# Reading an antibody interface, one trial at a time

Our target is Abi-like protein from *Helcococcus kunzii*, possibly a single domain of it: MELKEPLNFDKQINRLKEHKLRIDDPDYAKSILKEINYYRFTGYALEFRKNKCDSNFIDNTNFNMIYDIYRFDEDLRLLLLEYLLKIEIYYRTQIS

The starting binder is an antibody Fv with a heavy chain (HC) and a light chain (LC), each numbered sequentially from its own first residue: VH: QVQLLQSGAELVRPGSSVKISCKASGYIFAFYEMHWVKQRPGQGLEWIGQIYPSTDYIHYNGNFRDKATLTADKSSSTAYMHLSSLTSEDSAVYFCARFDYFTNAFDYWGQGTLVTVSA VL: DIQMTQSPASLSVSVGETVTITCRASENIYDWLIWYQQKQGKSPQLLVYAANKLADGVPSRFSGSGSGTQYSLKINSLQSEDFGSYYCQHVWILPFTFGAGTKLEIK

Modelled complex:
């Protein structure tokens, strides 16, 4: 396996394009991939593949759609974390 | 049902500025890119730039980087374009247009705003 | 930037004729080619996206074709409401650019 050196960002962008992902702003896409690594991004991209055995994306799939899914998931996780922290604080107050 | 309603025509002097509004209705404003397009009379179309309200991402055509400033107000579902240091070359009709990720095209356009720059 | 070369610049034709408008990109745009119709005094309206897919409500007499750098819009059996200007646009990579347009006039 398993730990691989990250591709340089130009190669990451080219790999996504080779799999038919539309990227209209490569510089913006690279800025996003610097914040979230390629493997996390491709994890969110799995639902946009034609099937699990096909590395190509569904027609008209755009980098921004996948990034929107990432942001939605992150926002949801932060919201849930907020509630879990409130529950944990309450529980600790009850037992102290 | 989707509608893009732009602010009215502007007659302005050289060196001044103008702010054009584009109020969106009939869809969730935050999740569609808003683009701006210039058309001088009897001439073709020129892409100015885009704003994506969801992420506040903005990209300008290099020809307009020092001319146009794009903003969006999600609470009023309104996109704005500010044009500065106006010259006669800026006299044109300006359109806002929604970019739809399903078609990857401008599927709805505003009615256009005529800007006339005259001494 | 990708340049879009559109031809012809204008056409004078009669109702019932068949018209072909072409659009050439300076580099491969991978079928990310759009066609718009603009009637005088109006905003552009989407006709064709992804090179060959008709937008909703567009009559079947319109068709788009092409790939790579060469694309065409065909209007079969021209109707009186089809006169106006036509523009191609690529949406492959920013900045998006348009062809110079084709003005379709009544002979």
């Amino acid at each position: 396996m398993e730990l691989k050196e990250p591709l340089n960002f130009d190669k990451q962008i080219n790999r996504l394009k080779e799999h038919k992902l539309r990227i209209d702003d490569p510089d913006y896409a690279k800025s996003i991939l610097k914040e979230i690594n390629y493997y996390r991004f491709t994890g969110y991209a799995l639902e946009f593949r034609k099937n699990k055995c096909d590395s190509n994306f569904i027609d008209n799939t755009n980098f921004n759609m996948i990034y929107d899914i990432y942001r939605f998931d992150e926002d949801l996780r932060l919201l849930l974390l907020e509630y879990l922290l409130k529950i944990e604080i309450y529980y600790r107050t009850q037992i102290s | 049902q989707v509608q893009l309603l732009q602010s009215g025509a502007e007659l302005v002097r050289p060196g001044s500025s103008v702010k054009i509004s584009c109020k969106a209705s009939g869809y969730i404003f935050a999740f569609y890119e808003m683009h701006w397009v210039k058309q001088r009379p009897g001439q073709g179309l020129e892409w100015i730039g885009q704003i994506y309200p969801s992420t506040d991402y903005i990209h300008y055509n290099g020809n307009f980087r020092d001319k146009a400033t794009l903003t969006a107000d999600k609470s009023s579902s309104t996109a704005y374009m500010h044009l500065s240091s106006l010259t006669s070359e800026d006299s044109a009709v300006y359109f806002c247009a929604r970019f739809d990720y399903f078609t990857n095209a401008f599927d709805y356009w505003g009615q256009g705003t005529l800007v006339t720059v005259s001494a | 930037d990708i340049q879009m070369t559109q031809s012809p610049a204008s056409l004078s034709v009669s109702v019932g004729e068949t018209v072909t408008i072409t659009c050439r990109a300076s580099e491969n745009i991978y079928d990310w080619l759009i066609w718009y119709q603009q009637k005088q005094g109006k905003s552009p309206q989407l006709l064709v996206y992804a090179a060959n897919k008709l937008a909703d409500g567009v009559p079947s007499r319109f068709s788009g074709s092409g790939s790579g750098t060469q694309y065409s819009l065909k209007i079969n059996s021209l109707q009186s409401e089809d006169f106006g200007s036509y523009y191609c646009q690529h949406v492959w990579i920013l900045p998006f650019t348009f062809g110079a347009g084709t003005k379709l006039e009544i002979k």

Nobody has measured binding here; every structure and every outcome I describe was computed by a prediction model.

## Trial 1: HC Tyr57→Asn, LC Lys53→Ile

We began with two mutations in the parent, meaning the best design so far. HC Tyr57, in CDR-H2, hydrogen-bonded to the target's Asp25 and packed against Asp25 and Tyr28. LC Lys53, in CDR-L2, only grazed target Asp59 and Asn60.

Incorporating HC Tyr57→Asn and LC Lys53→Ile was predicted to reduce affinity, so the parent stayed. The model gave no trustworthy placement for the pair, so new contacts can't be described. One likely factor is that asparagine is polar but has no aromatic ring to lay against Tyr28.

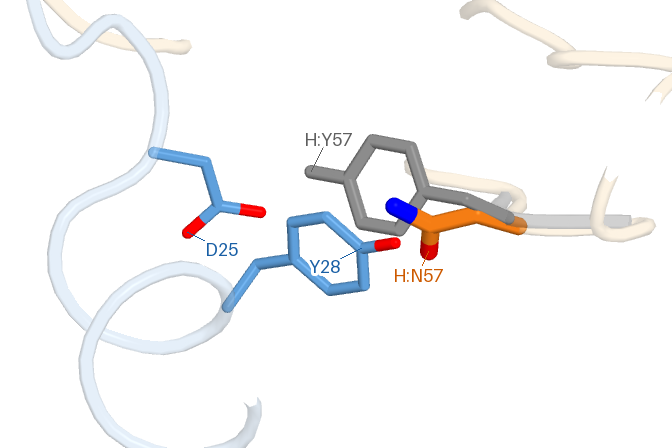
Close-up of HC Tyr57→Asn, with the old side chain in gray, the new one in orange and target Asp25 and Tyr28 in blue. Here and below, any dashes link polar atoms that lie close in one sampled model; the description keeps to bonds found in a majority of the models.

## Trial 2: HC Tyr57→Asn, HC Phe99→Arg

The same Tyr57 mutation returned with a new partner. HC Phe99, in CDR-H3, packed on the target's Arg22.

Scoring HC Tyr57→Asn with HC Phe99→Arg suggested poorer binding to the target, and the parent was kept. Again the predicted complex was too uncertain to read. Arginine at 99 would probably have put a second positive charge near Arg22, where a neutral ring had been.

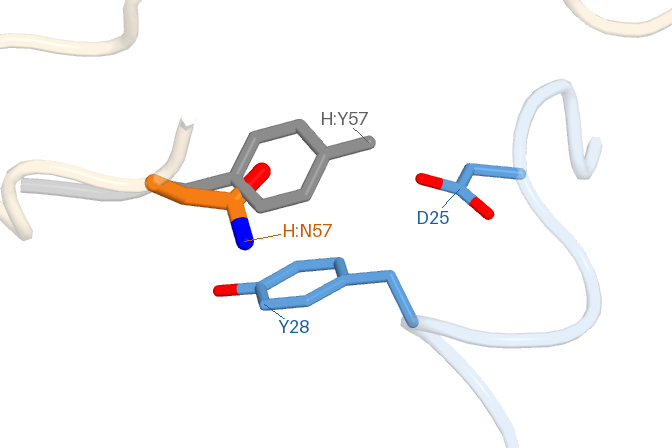
HC Tyr57→Asn laid onto the earlier design's pose, near target Asp25 and Tyr28.

## Trial 3: HC Glu33→Asp, HC Tyr52→Leu, HC Phe102→Trp

Three heavy-chain mutations came next. Glu33, in CDR-H1, hydrogen-bonded to target Asn64 despite sitting near the like-charged Asp24. Tyr52, in CDR-H2, hydrogen-bonded to and packed on target Asp68. Phe102, in CDR-H3, used its backbone to hydrogen-bond to target Asn60.

In the variant with Glu33→Asp, Tyr52→Leu and Phe102→Trp, the binder's hold on the target was predicted to be weaker. The parent stood, and the interface could not be modelled reliably. Leucine cannot make a side-chain hydrogen bond to Asp68, which may be part of the story.

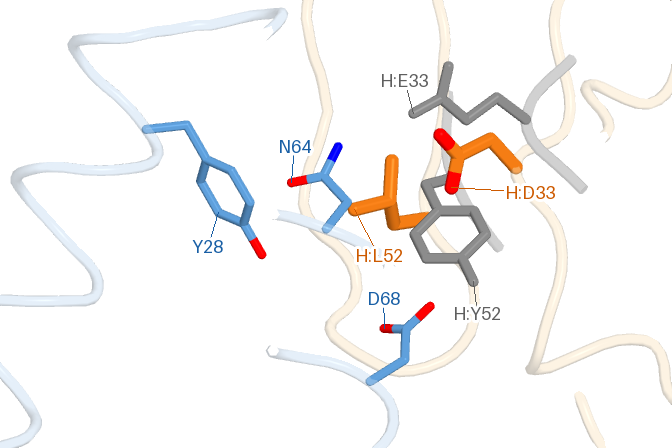
Close-up of HC Tyr52→Leu and HC Glu33→Asp, with target Tyr28, Asn64 and Asp68.

## Trial 4: HC Ser54→His, HC Thr55→Val, LC Leu94→Thr

HC Ser54 hydrogen-bonded to target Arg71 through both backbone and side chain, while its neighbor Thr55 packed on Tyr67 and Arg71. Across the interface, LC Leu94, in CDR-L3, shared a backbone-to-backbone hydrogen bond with target Asp24 and packed on Asp24 and Asp25.

When HC Ser54→His, HC Thr55→Val and LC Leu94→Thr were introduced into the parent, predicted binding to the target was weakened, and none was carried forward. The model left the new contacts unresolved. Histidine is much bulkier than serine, so crowding near Arg71 is one possibility.

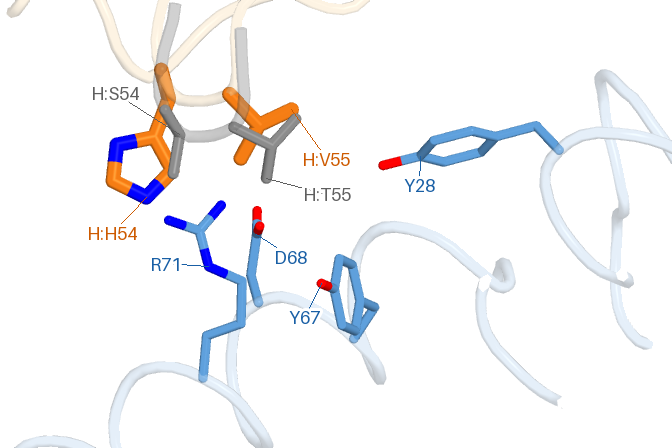
Close-up of HC Thr55→Val and HC Ser54→His, with target Tyr28, Tyr67, Asp68 and Arg71.

## Trial 5: HC Phe31→His, LC Ala50→Tyr, LC Leu94→Asn

Here HC Phe31 and LC Ala50 had no steady contact with the target. LC Leu94 had the Asp24 and Asp25 contacts we just met.

The variant with HC Phe31→His, LC Ala50→Tyr and LC Leu94→Asn was predicted to gain affinity, and all three mutations entered the new parent. His31 still touched nothing steadily. Tyr50 now packed on target Asp59 and Asn60. Asn94 kept the backbone pairing with Asp24, and its side chain added a hydrogen bond to that residue's backbone.

Elsewhere, HC Asn104 gained a hydrogen bond to Asn60, but HC Glu33 and HC Tyr101 lost theirs to Asn64. The new tyrosine's larger surface and asparagine's polar side chain plausibly helped, though the trial cannot separate them.

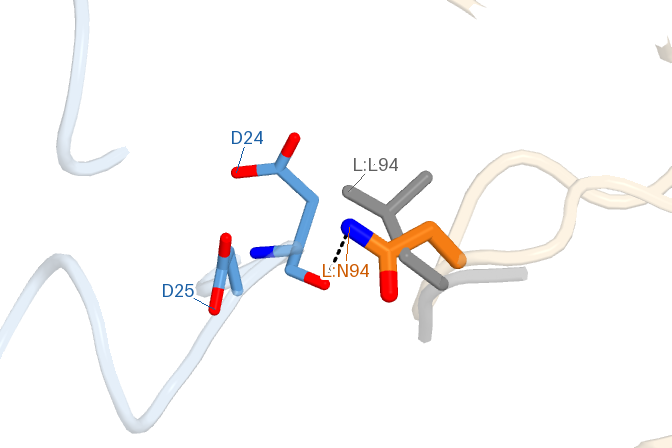
Close-up of LC Leu94→Asn, with target Asp24 and Asp25.

## Trial 6: HC Tyr57→Ser, HC Phe99→Trp

Back to two familiar positions: HC Tyr57, still bonded to target Asp25 and packed on Asp25 and Tyr28, and HC Phe99, still on Arg22.

According to the prediction, the Tyr57→Ser and Phe99→Trp variant bound the target far worse than the parent, which remained in place. No dependable pose emerged. Serine keeps a hydroxyl but is far smaller than tyrosine, so lost packing is a reasonable guess.

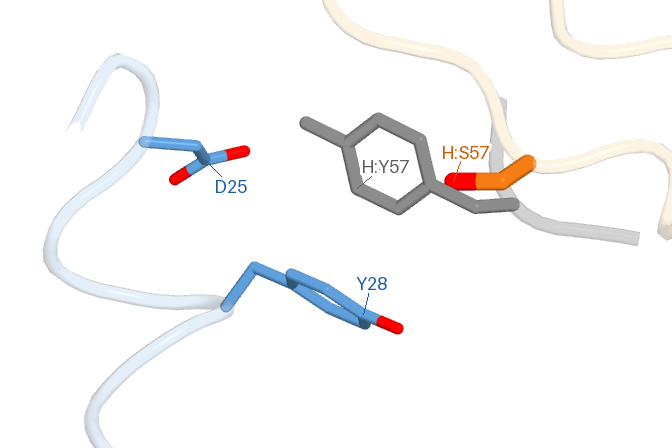
Close-up of HC Tyr57→Ser, with target Asp25 and Tyr28.

## Trial 7: HC Tyr52→Met, LC Tyr50→Trp

HC Tyr52 both hydrogen-bonded to and packed on target Asp68. LC Tyr50 packed on Asp59 and Asn60.

Incorporating HC Tyr52→Met and LC Tyr50→Trp was predicted to reduce affinity, so both were dropped. This time the contacts were readable. Met52 still packed on Asp68 but lost the hydrogen bond, and Trp50 covered the same two residues as before.

HC His31 and HC Glu33 gained hydrogen bonds to Asp68 and Asn64, while LC Trp92 lost its packing on Lys17 and LC Asn94 its side-chain bond to the backbone of Asp24. Methionine's inability to replace tyrosine's hydrogen bond may have contributed.

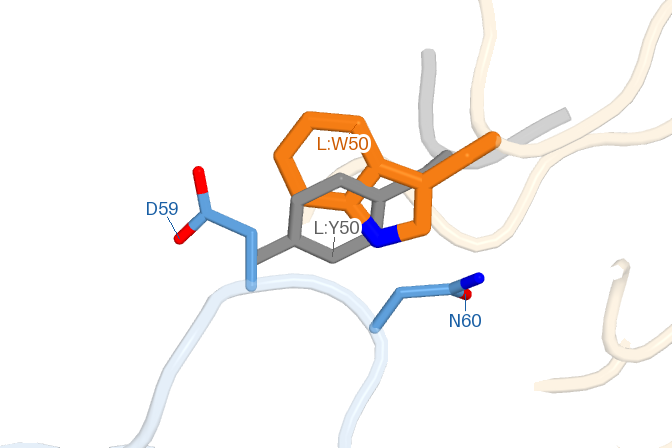
Close-up of LC Tyr50→Trp, with target Asp59 and Asn60.

## Trial 8: HC Glu33→Leu, LC Trp32→Asp, LC Phe96→Tyr

In this parent, HC Glu33 made only slight contact with target Asn64. LC Trp32, in CDR-L1, packed on Arg22, Asn60 and Thr61, and LC Phe96 packed on Asp24.

Scoring HC Glu33→Leu, LC Trp32→Asp and LC Phe96→Tyr together suggested much poorer binding to the target. The parent was unchanged, and the variant's interface stayed undefined. Aspartate could in principle attract Arg22, but it is small and has no ring to cover that surface.

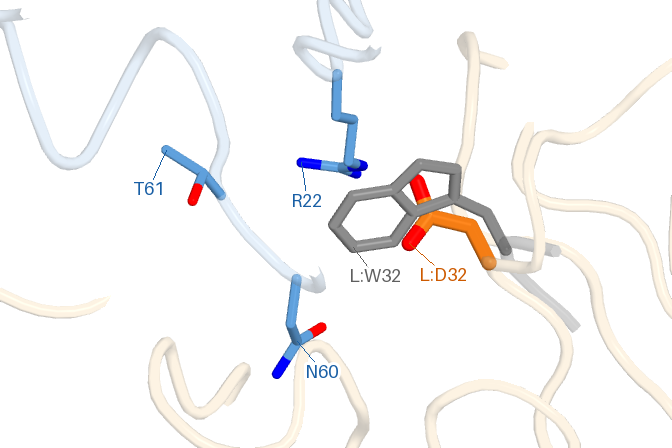
LC Trp32→Asp laid onto the earlier design's pose, near target Arg22, Asn60 and Thr61.

## Trial 9: HC Tyr52→Phe, HC Tyr57→His, HC Thr103→Leu

Tyr52 still held target Asp68, and Tyr57 still held Asp25 and Tyr28. Thr103, in CDR-H3, lightly touched Asn60.

In the variant with Tyr52→Phe, Tyr57→His and Thr103→Leu, the binder's hold on the target was predicted to be far weaker, and the parent survived. The model couldn't place the new side chains with confidence. Phenylalanine keeps the ring at 52 but lacks the hydroxyl, so the bond to Asp68 would probably be lost.

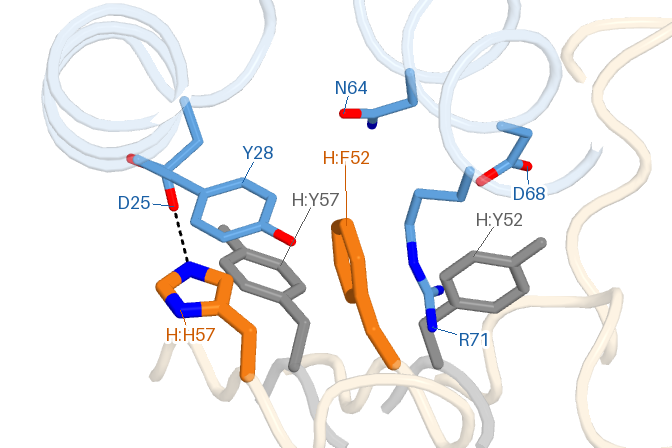
Close-up of HC Tyr57→His and HC Tyr52→Phe, with target Asp25, Tyr28, Asn64, Asp68 and Arg71.

## Trial 10: HC Tyr57→Phe, HC Tyr101→Phe

Two tyrosines each gave up only a hydroxyl. Tyr57 used both hydrogen bonding and packing, as before. Tyr101, in CDR-H3, packed on target Asn64 and Met65.

When Tyr57→Phe and Tyr101→Phe were introduced into the parent, predicted binding to the target was greatly weakened, and neither was kept. No reliable new contacts could be drawn. Losing the hydroxyl that could serve Asp25 is a plausible cause, but the two changes were never separated.

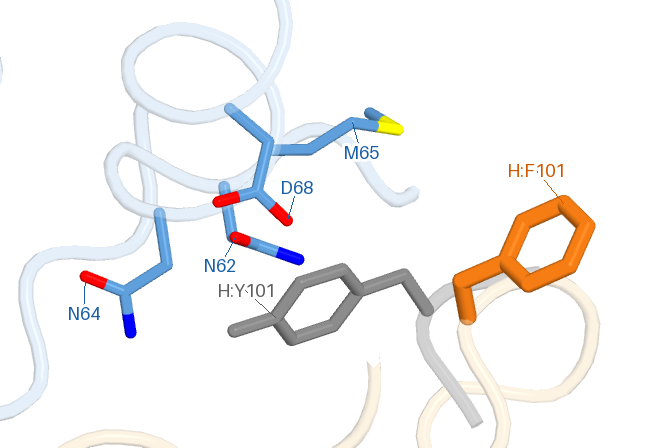
HC Tyr101→Phe laid onto the earlier design's pose, near target Asn62, Asn64, Met65 and Asp68.

## Trial 11: LC Trp32→Glu, LC Tyr50→Ile, LC Ile93→Tyr

Three light-chain loops changed at once. Trp32 packed on target Arg22, Asn60 and Thr61; Tyr50 on Asp59 and Asn60; and Ile93, in CDR-L3, on Pro26.

The variant with Trp32→Glu, Tyr50→Ile and Ile93→Tyr was predicted to lose a great deal of affinity. The parent carried on, with no clear view of the altered interface. Two aromatic rings had gone from the surface around Asn60, which may explain some of the loss.

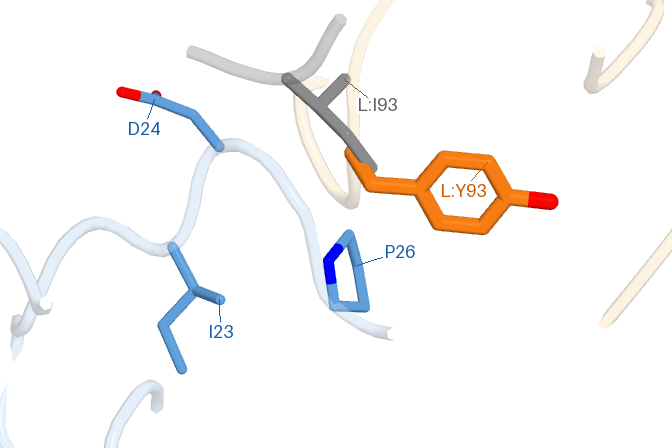
Close-up of LC Ile93→Tyr, with target Ile23, Asp24 and Pro26.

## Trial 12: LC Trp32→Phe, LC Tyr50→Ala

Positions 32 and 50 came up again, with the same parent contacts as in the last trial.

According to the prediction, the Trp32→Phe and Tyr50→Ala variant bound the target better than the parent, so both mutations were carried forward. Phe32 still packed on Arg22 and Asn60 but left Thr61. Ala50 touched only Asn60. In CDR-H3, Thr103 gained a backbone hydrogen bond to Asn60, and Asn104 packed on that residue too. Perhaps the smaller side chains gave the heavy chain more room there.

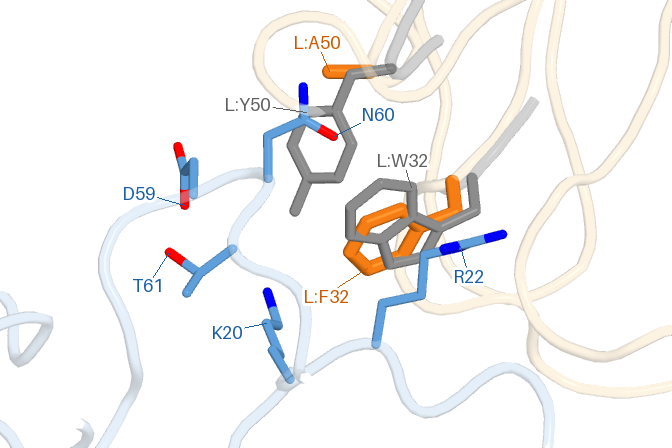
Close-up of LC Trp32→Phe and LC Tyr50→Ala, with target Lys20, Arg22, Asp59, Asn60 and Thr61.

## Trial 13: HC Tyr57→Val, LC Trp92→Asp

HC Tyr57 kept its usual grip on target Asp25 and Tyr28. LC Trp92, in CDR-L3, packed on Lys17, Leu21 and Arg22.

Incorporating HC Tyr57→Val and LC Trp92→Asp was predicted to reduce affinity sharply, and the parent held. The contacts were not resolved. Aspartate's charge might suit Lys17 and Arg22, but it offers far less packing surface than tryptophan.

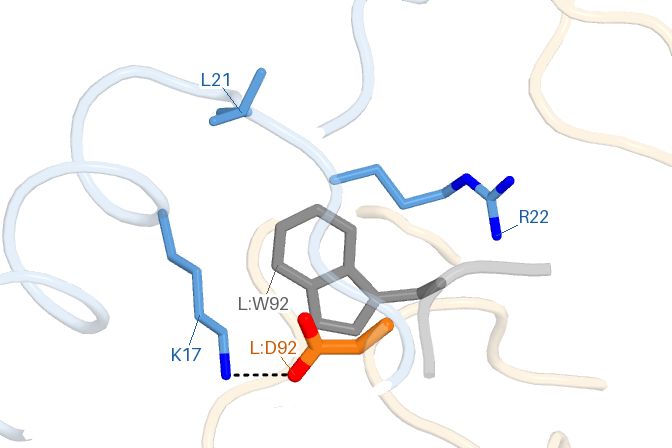
Close-up of LC Trp92→Asp, with target Lys17, Leu21 and Arg22.

## Trial 14: HC Tyr52→Ala, HC Phe99→Leu, LC Tyr30→Glu

HC Tyr52 was on target Asp68 and HC Phe99 on Arg22. LC Tyr30, in CDR-L1, just reached Lys17 and Lys20.

Scoring HC Tyr52→Ala, HC Phe99→Leu and LC Tyr30→Glu suggested far poorer binding to the target, so the parent was retained. The pose was again too doubtful to interpret. Alanine at 52 can supply neither tyrosine's hydrogen bond nor its bulk, a likely contributor.

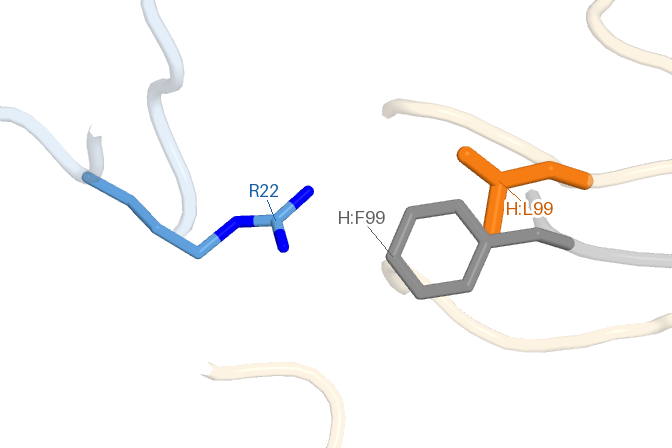
Close-up of HC Phe99→Leu, with target Arg22.

## Trial 15: HC Thr55→Val, LC Ala50→Tyr, LC Phe96→Leu

HC Thr55 packed on target Arg71, LC Ala50 on Asn60, and LC Phe96 on Asp24.

In the variant with HC Thr55→Val, LC Ala50→Tyr and LC Phe96→Leu, the binder's hold on the target was predicted to be stronger, and all three joined the parent. Val55 kept the packing on Arg71. Tyr50 hydrogen-bonded to Lys20 and packed on Asp59 and Asn60. Leu96 merely skimmed Arg22.

HC Glu33 regained its hydrogen bond to Asn64, and LC Trp92 reached Lys20. LC Asn94 packed on Asp24 but lost its side-chain bond to that residue's backbone. Tyrosine's ring and hydroxyl together probably suit the Lys20 and Asn60 patch, though its partners may share the credit.

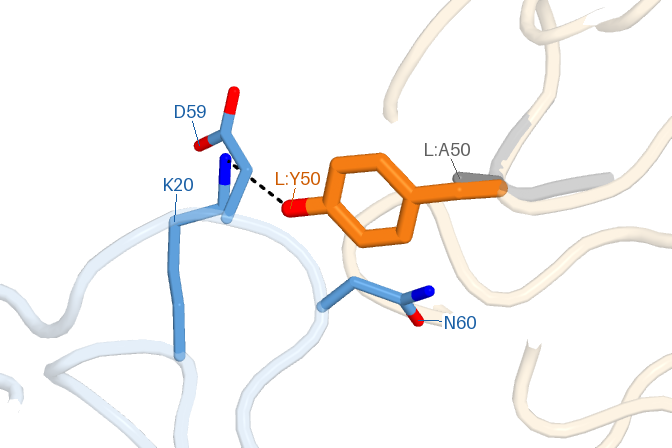
Close-up of LC Ala50→Tyr, with target Lys20, Asp59 and Asn60.

## Trial 16: HC His31→Ala, LC Tyr50→Asn

HC His31 had no steady target contact. LC Tyr50 had its new bond to Lys20 and its packing on Asp59 and Asn60.

When HC His31→Ala and LC Tyr50→Asn were introduced into the parent, predicted binding to the target was severely weakened, and both were discarded. Ala31 remained out of contact, and Asn50 packed only on Asn60. HC Gln50 gained a hydrogen bond to Asp24, but Thr103 and Asn104 lost their hydrogen bonds to Asn60. Asparagine's smaller, ring-free side chain probably covers less of this patch.

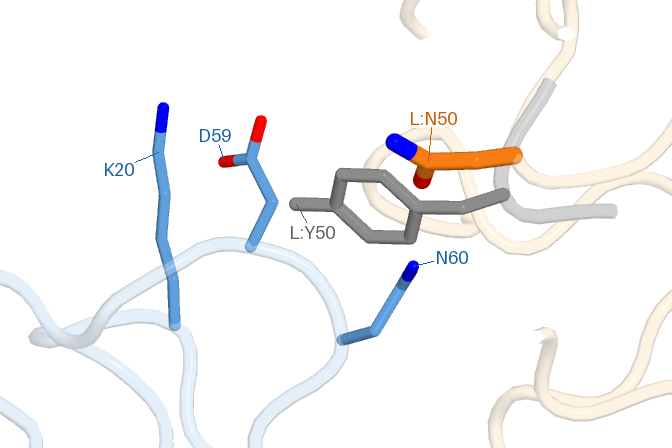
Close-up of LC Tyr50→Asn, with target Lys20, Asp59 and Asn60.

## Trial 17: HC Tyr57→Asp, LC Tyr49→Ala, LC Val91→Glu

HC Tyr57 again bonded to Asp25 and packed on Asp25 and Tyr28. LC Tyr49, a framework residue, brushed Asn60, and LC Val91 gave a backbone hydrogen bond to Arg22.

The variant with HC Tyr57→Asp, LC Tyr49→Ala and LC Val91→Glu was predicted to lose much of its affinity, and the parent stayed. The binder was modelled in a different pose. There, Asp57 hydrogen-bonded to target Asn14 but lay against like-charged Glu18, while Glu91 formed salt bridges with Lys11 and Arg15. In the original pose, aspartate at 57 would probably have been repelled by Asp25.

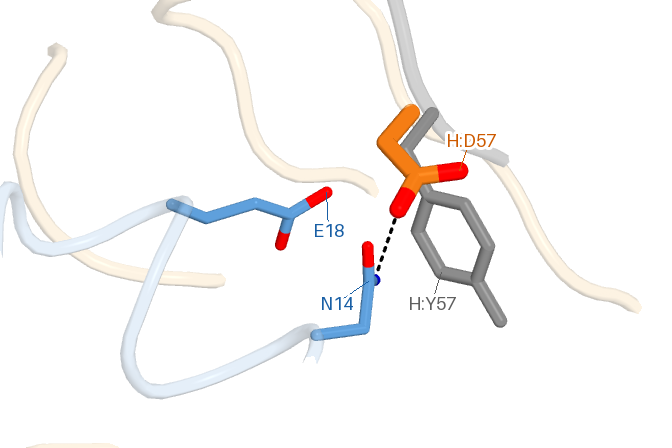
HC Tyr57→Asp, with the old binder laid onto the new pose, near target Asn14 and Glu18.

## What this target wants from a binder

The best design was the one from trial 15, predicted to bind far better than the start. It carries HC Phe31→His and Thr55→Val, and LC Trp32→Phe, Ala50→Tyr, Leu94→Asn and Phe96→Leu: VH: QVQLLQSGAELVRPGSSVKISCKASGYIFAHYEMHWVKQRPGQGLEWIGQIYPSVDYIHYNGNFRDKATLTADKSSSTAYMHLSSLTSEDSAVYFCARFDYFTNAFDYWGQGTLVTVSA VL: DIQMTQSPASLSVSVGETVTITCRASENIYDFLIWYQQKQGKSPQLLVYYANKLADGVPSRFSGSGSGTQYSLKINSLQSEDFGSYYCQHVWINPLTFGAGTKLEIK

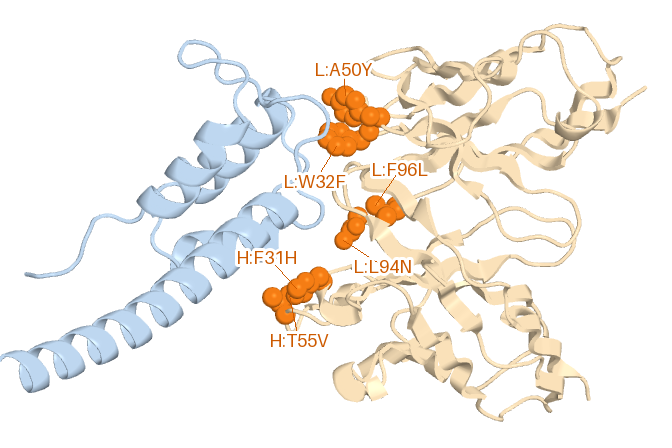
The whole final complex, with the target in pale blue, the binder in pale orange and the side chains that differ from the start as orange spheres.

The predictions favor tyrosine at HC 57, where a ring and a hydroxyl meet Asp25 and Tyr28. Asn, Ser, His, Phe, Val and Asp all appeared in losing variants, though always with other mutations. Tyrosine is likewise favored at HC 52, beside Asp68, and phenylalanine at HC 99, on Arg22; every replacement tried there lost, again in company.

On the light chain, they favor an aromatic residue at 32, with phenylalanine in the best design and both acids in losing variants. Tryptophan at 92 covers Lys17, Lys20, Leu21 and Arg22, and its one replacement, aspartate, came in a losing pair. Asparagine at 94 keeps the pairing with Asp24. Position 50 depends on its surroundings: alanine and tyrosine each appeared in winning variants, but tyrosine sits in the best design, bonded to Lys20.

What the predictions advise against is trading these broad, partly polar side chains for small or acidic ones, or adding positive charge beside Arg22. Since no trial tested a mutation alone, each of these is a lead to check singly.